User: The target is an HTH luxR-type domain-containing protein from Nitrososphaerota, possibly just one domain of it: MNDVEFLNQLLMLNPALRFSGLVEKSGHLNASVIREGISEHLKGRNPEISYSQSAYIVDLRKIFENELGTLNSVIYIYDKVIMFSIPIRNHIVVISADRNIEIDTVFKQVQSFIKNSEAELDFELGVKSISQEKRESVRNLYDSGISEEMIAEQVDLNLATIKSLIKTITTNSK

The starting design is a 73-residue minibinder: SDPIAYLLQLALGSGDPEALEVAEEFAEETEGMSDEEIEAYGEEQLEAAEEAGNQIAAILFKHFVNYQRYRRQ

The predicted pose of the binder on its target:
């Protein structure tokens, strides 16, 4: 499951969910999906500011994890919208929902889906983060007819990562 | 400047008065600097905060530095 598929399936969990996104630790929005027919509340540069603040606030709250345990979410309650910032290993899942939800119920639905999807999502994001240099090496070796197993050994990546990279190469080069 | 505006909006959005004080001091100390000088000074501040164990300053400057690096790409 890639990031866009993950975000789409996240929205399908509950019709009150308006927006889902993946924010990098830097505060940059990696990918997002908005529900069809939904008009965004935030205008201009304000969505970008919101994502940057979400990543920063999560880090501030994580200071207390040694005493309070793992941070599960930051939840913002506005008159018009409920927003969730849910940290995962290397990203923050950001979600907005209609104000008139049962917050605890919707959060549990979302968190359960994220937990069940996290391992595959982390793998896909890890593959996306691989340097241009290593991607080019994999491509050159593959085009030279080197086996996937040999490529994995040569570039010091696991076989599953090599298979995923080569799948992307062969899909894009038709 | 755009880097200073970014730092101040992070600190303001956090609601943490210590973070705001750190950001305001940084803005004052960087008055008249070029954007490149401000970015380099932010990296120095991050290192100093980490060495001092100042978690609030370190987290603030980490996000500042990461944003500046992303923006340059």
């Amino acid at each position: 499951m890639n990031d866009v598929e993950f975000l789409n399936q996240l929205l399908m969990l509950n019709p009150a969910l308006r927006f889902s996104g993946l924010v990098e630790k830097s505060g940059h929005l990696n990918a997002s999906v908005i529900r069809e027919g939904i008009s965004e509340h935030l205008k201009g540069r304000n969505p970008e500011i919101s994502y940057s603040q979400s990543a920063y606030i999560v880090d501030l709250r994580k200071i207390f994890e040694n005493e309070l345990g793992t941070l599960n979410s930051v939840i913002y309650i506005y008159d018009k919208v409920i927003m969730f910032s849910i940290p995962i290993r290397n990203h923050i899942v950001v979600i907005s929902a209609d104000r008139n939800i049962e917050i605890d119920t919707v959060f549990k639905q979302v968190q359960s889906f994220i937990k069940n999807s996290e391992a595959e999502l982390d793998f896909e994001l890890g593959v996306k983060s691989i340097s241009q240099e290593k991607r080019e090496s994999v491509r050159n070796l593959y085009d030279s007819g080197i086996s996937e197993e040999m490529i994995a050994e040569q570039v010091d990546l696991n076989l599953a990562t090599i298979k995923s990279l080569i799948k992307t190469i062969t899909t894009n080069s038709k | 400047s755009d880097p200073i505006a970014y730092l101040l909006q992070l600190a303001l959005g956090s609601g943490d008065p210590e973070a705001l004080e750190v950001a305001e001091e940084f803005a004052e100390e960087t008055e008249g600097m070029s954007d490149e000088e401000i970015e380099a000074y932010g990296e120095e501040q991050l290192e100093a905060a980490e060495e001092a164990g100042n978690q609030i300053a370190a987290i603030l400057f980490k996000h500042f530095v990461n944003y500046q690096r992303y923006r340059r790409q």

Where do they meet?

Reply: The binder lays helices 1 and 4 against a helical stretch of the target that includes S52, Q53, Y56, D59, L60 and I63, and also reaches the target's loop residues S26 and H28. All structures and binding outcomes here come from computation rather than measurement. Each variant is compared with the best design so far, called the template.

User: What does L10M do?

Reply: Binder L10, in helix 1, rests against target S52, Q53 and Y56. With methionine there, predicted binding is about the same, and the template stays. The variant cannot be placed reliably, so it is unclear whether methionine keeps those contacts.

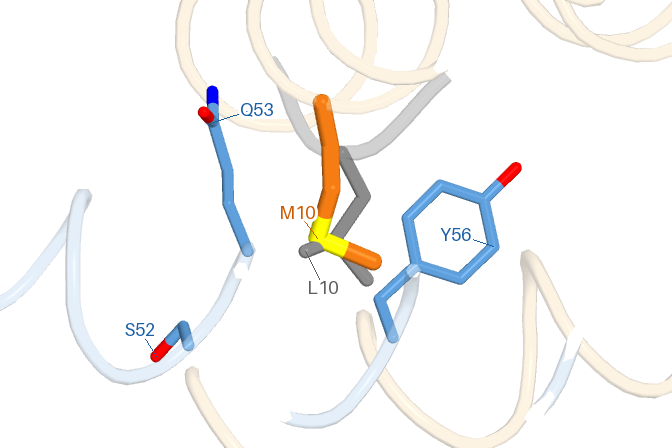
L10M, with the old side chain in gray, the new one in orange, and target S52, Q53 and Y56 in blue. Throughout, dashed lines are the polar contacts of just the one model drawn; the text goes by what most predictions agree on, which may be fewer bonds.

User: And I59M?

Reply: Binder I59, in helix 4, sits among target Y56, D59, L60 and I63. The variant is predicted to bind worse and is dropped. Its contacts are uncertain, but a branched isoleucine may fit this largely nonpolar patch better than a longer, more flexible methionine.

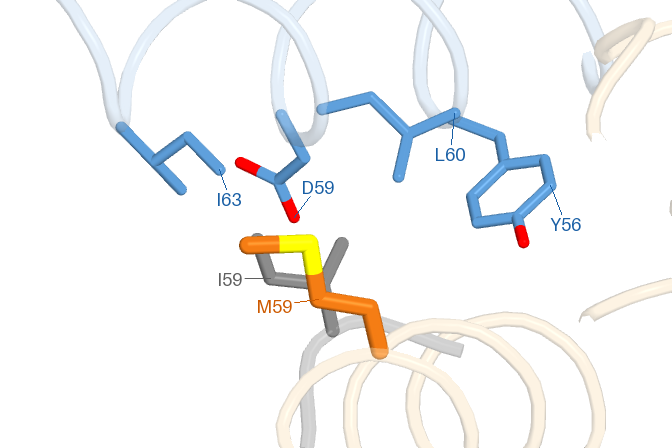
I59M beside target Y56, D59, L60 and I63.

User: What about I56S?

Reply: Binder I56, also in helix 4, only grazes target L60 and I63. The modelled interface deteriorates, so isoleucine stays. No dependable arrangement emerges; a small polar serine might remove nonpolar cover at the rim or support the helix less well.

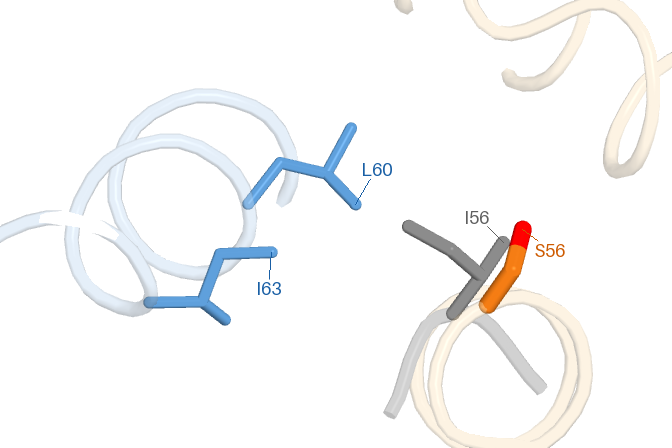
I56S near target L60 and I63.

User: How does A11I+L60V fare?

Reply: Both binder residues face target Y56, which A11 brushes from helix 1 and L60 presses against from helix 4. The pair is predicted to bind worse and is not kept. Its placement is unresolved. Adding bulk on one side while shortening the other could spoil the fit around the tyrosine, but neither change can be singled out.

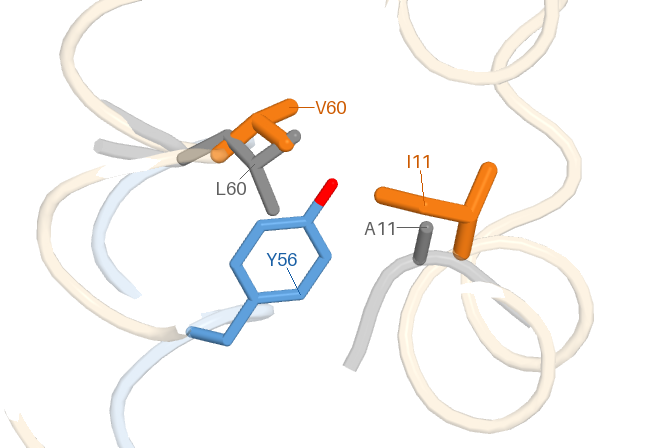
A11I+L60V around target Y56.

User: What happens with Q9E?

Reply: Binder Q9, in helix 1, hydrogen-bonds to target Q53, including through the backbone. The modelled interface holds about level, and the template is unchanged. E9 keeps the backbone bond, lies against target I49 and forms a salt bridge with target R45, but loses the other bond to Q53. These gains and losses may cancel.

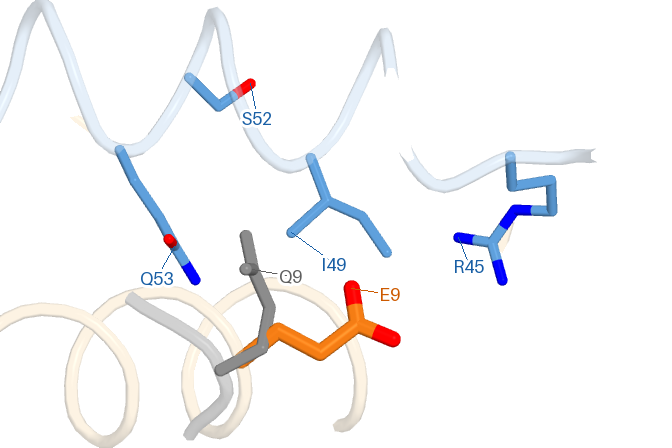
Q9E with target R45, I49, S52 and Q53.

User: And Y6F+G13S?

Reply: In binder helix 1, Y6 leans on target S52, while G13 scarcely reaches target Q53 and I57. The modelled interface improves greatly, and this variant becomes the template.

F6 now contacts target I49 as well as S52, and S13 settles against target Q53. Across in helix 4, binder Y67 and Y70 gain contact with target E48. Binder Q9 loses its backbone bond to target Q53, and binder L10 its contact with target S52. Removing the ring's hydroxyl may suit nonpolar I49, while serine may fill a small gap and steady the helix. Since the changes come together, neither can take the credit alone.

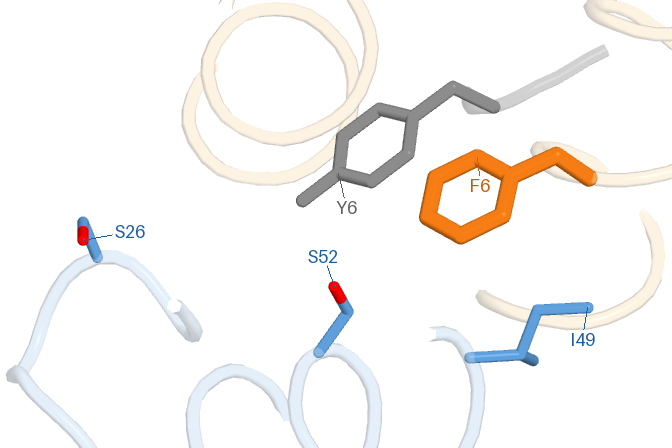
Y6F with target S26, I49 and S52.

User: What does L10Y+I56L give?

Reply: Binder L10 now lies against target Q53 and Y56, and binder I56 skims target L60 and I63. This variant is predicted to bind far worse and is set aside. No trustworthy geometry is available. Methionine is tolerated at position 10 in the starting design, so a rigid tyrosine ring may be too bulky there, though I56L could also contribute.

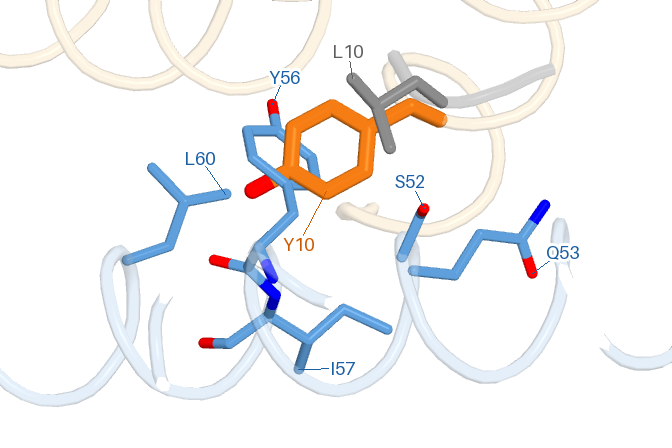
L10Y laid onto the template's pose, near target S52, Q53, Y56, I57 and L60.

User: What about A11K+Q55M?

Reply: Binder A11 makes glancing contact with target Y56, as binder Q55, in helix 4, does with target I63. The modelled interface deteriorates sharply, and the template stands. The new contacts cannot be read with confidence. Both variants that enlarge A11 fare worse, which hints at limited room, but each carries a second change.

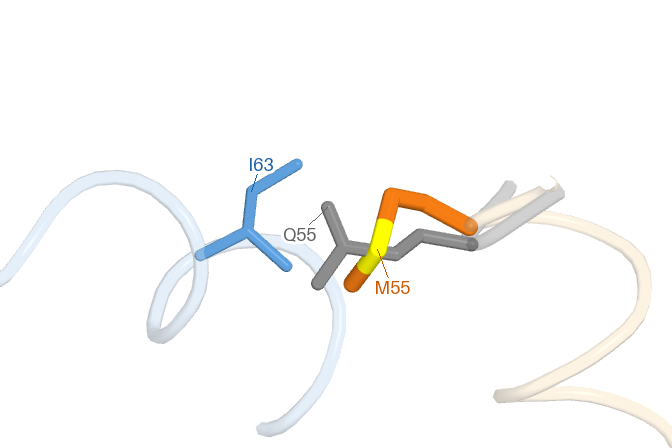
Q55M beside target I63.

User: And D2P+I59A?

Reply: Binder D2, at the start of helix 1, just reaches target R45, while binder I59 occupies the patch of target Y56, D59, L60 and I63. Predicted binding is far worse, so neither change is kept. The binder has no clear placement. Alanine probably leaves that patch underfilled, although an effect of proline cannot be excluded.

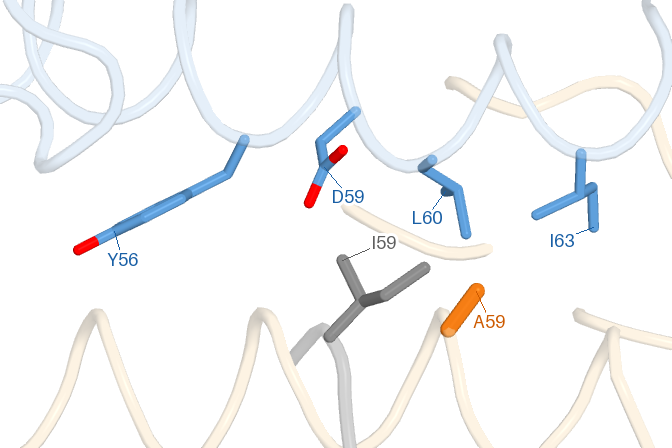
I59A facing target Y56, D59, L60 and I63.

User: How does Q55S+I59R+R71T compare?

Reply: All are in binder helix 4. Q55 grazes target I63, I59 fills the same patch as before, and R71 lies against target R45 despite their shared positive charge. The variant is predicted to bind much worse and is discarded, with its contacts unresolved. Arginine could in principle pair with target D59, but putting a long, charged side chain among nonpolar groups may cost more than that offers. Any benefit from removing the like charge at position 71 is hidden in the combination.

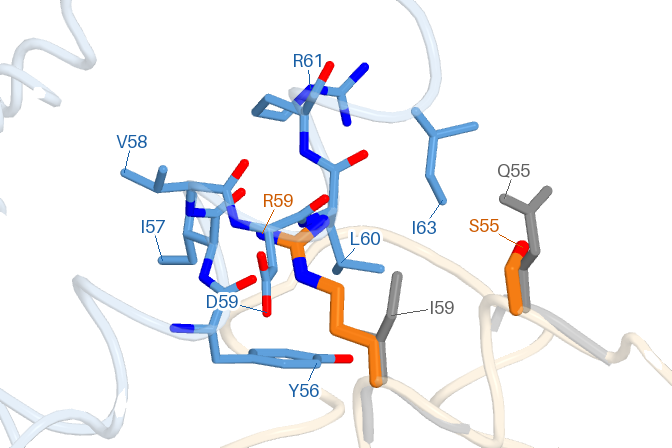
Q55S+I59R laid onto the template's pose, with target residues including Y56, D59, L60 and I63.

User: What does D2E do alone?

Reply: Binder D2 has only a light contact with target R45. Predicted binding is essentially unchanged, so the template keeps aspartate. The longer glutamate does form a salt bridge with R45, but such pairs often add little when water competes for the charges.

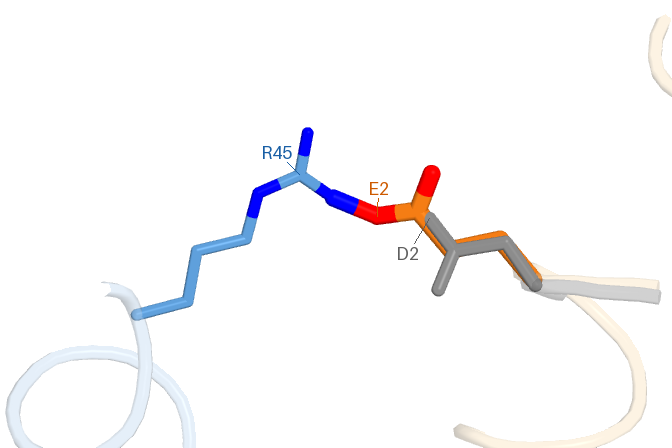
D2E next to target R45.

User: And S13M?

Reply: Binder S13 nestles against target Q53. With methionine, the modelled interface deteriorates severely, and serine is retained. The variant finds no convincing position on the target. As this is a single change, it suggests that position 13 has room only for a small side chain.

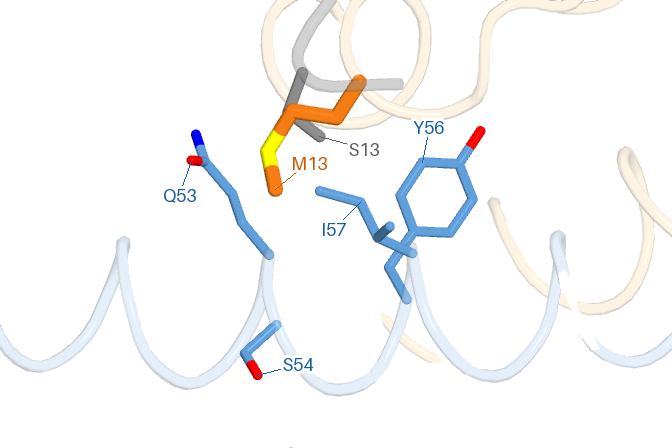
S13M laid onto the template's pose, beside target Q53, S54, Y56 and I57.

User: What about H63W?

Reply: Binder H63, in helix 4, contacts target A55 and Y56 and hydrogen-bonds to target D59. The tryptophan variant is predicted to bind far worse, so histidine remains. The new geometry is uncertain, but the larger ring likely cannot fit this space while keeping the bond to D59.

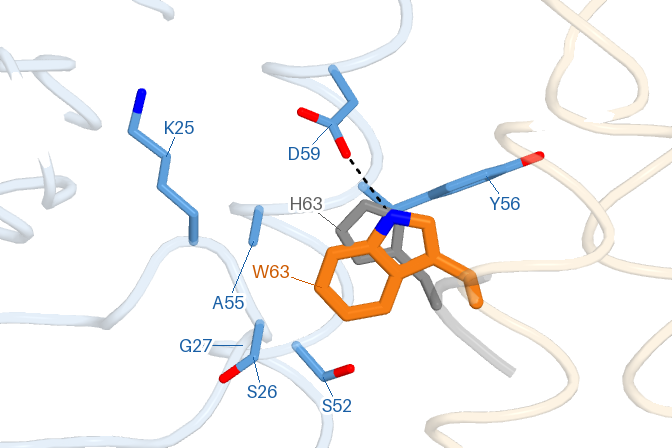
H63W among target residues including S26, A55, Y56 and D59.

User: What comes of D2E+S14G+N66D?

Reply: Binder D2 brushes target R45, and binder S14, in helix 1, lightly touches target Y56, I57 and L60. Binder N66, in helix 4, rests on target S26. The modelled interface improves, making this the template.

Here E2 has no consistent target contact, G14 keeps the same light contacts, and D66 still rests on S26. Binder Q55 gains firmer contact with target I63, while binder I59 loses its contact with target L60. These shifts do not clearly explain the gain. D2E alone is neutral, which points toward the other changes: glycine might allow a closer approach, or aspartate might suit the loop bearing target K25, though no salt bridge appears there.

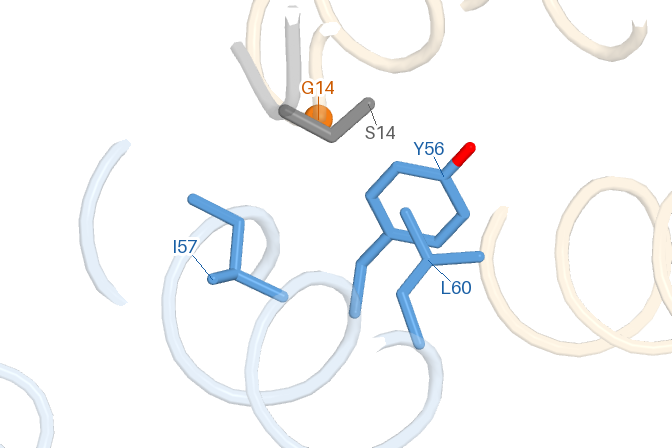
S14G near target Y56, I57 and L60.

User: And L12K?

Reply: Binder L12, in helix 1, has no lasting contact with the target. The variant is predicted to bind better and takes over as the template. K12 has no lasting contact either, so the interface offers no explanation. Lysine may simply suit a position facing water better than leucine does.

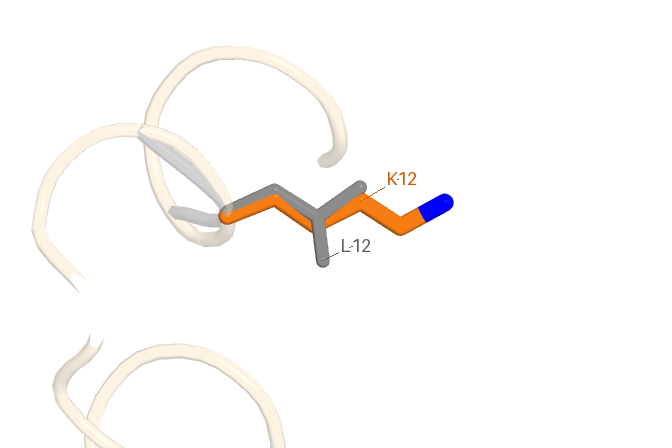
L12K, with no target residue close enough to be drawn.

User: How does F6H+S13L+D66R fare?

Reply: Binder F6 lies against target I49 and S52, binder S13 against target Q53, and binder D66 against target S26. The modelled interface deteriorates greatly, and the template is retained. No reliable placement emerges. Crowding by leucine would agree with S13M, but the more polar ring at position 6 and the charge reversal at 66 may matter too.

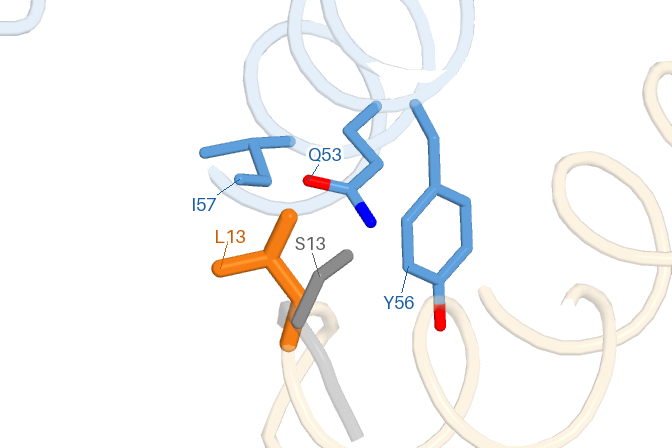
S13L laid onto the template's pose, near target Q53, Y56 and I57.

User: Which design is best overall?

Reply: The one carrying D2E+Y6F+L12K+G13S+S14G+N66D: SEPIAFLLQLAKSGGDPEALEVAEEFAEETEGMSDEEIEAYGEEQLEAAEEAGNQIAAILFKHFVDYQRYRRQ

It is predicted to bind far better than the starting design, and its interface is modelled with confidence. In this complex, binder E2 does form the salt bridge with target R45, so that contact seems to come and go.

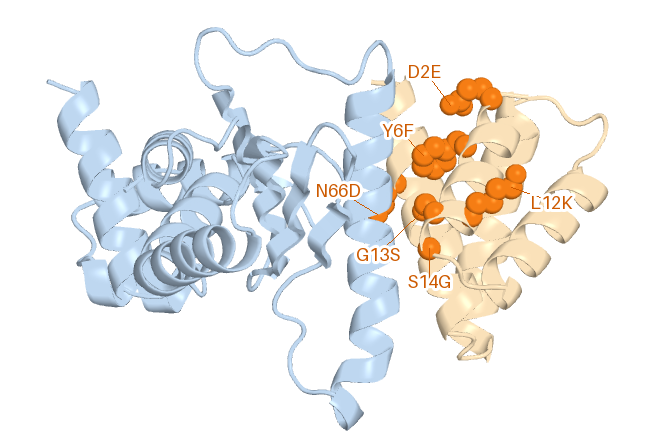
The whole final complex, with the target in pale blue, the binder in pale orange and the side chains that differ from the start as orange spheres.

User: What does this target want from a binder?

Reply: The predictions favor a snug fit around target Y56, supplied by binder L10, I59, L60 and H63. Isoleucine is the preferred residue among those tried at 59, and histidine at 63 combines moderate size with a hydrogen bond to target D59. They also favor, as a pair, phenylalanine at binder position 6 against target I49 and S52 and a small serine at 13 against target Q53. Binder Y67 and Y70 extend the interface over target E48, with Y70 and D66 reaching target loop residues H28 and S26. Lysine at binder position 12 and the combination containing G14 and D66 are favored for less clear reasons.

The predictions argue against bulk at binder positions 13 and 63, methionine at 59 and serine at 56. Less certainly, because these come in combinations, they disfavor alanine or arginine at 59, tyrosine at 10, valine at 60 and larger residues at 11. Adding a salt bridge to target R45 brings no clear predicted gain by itself.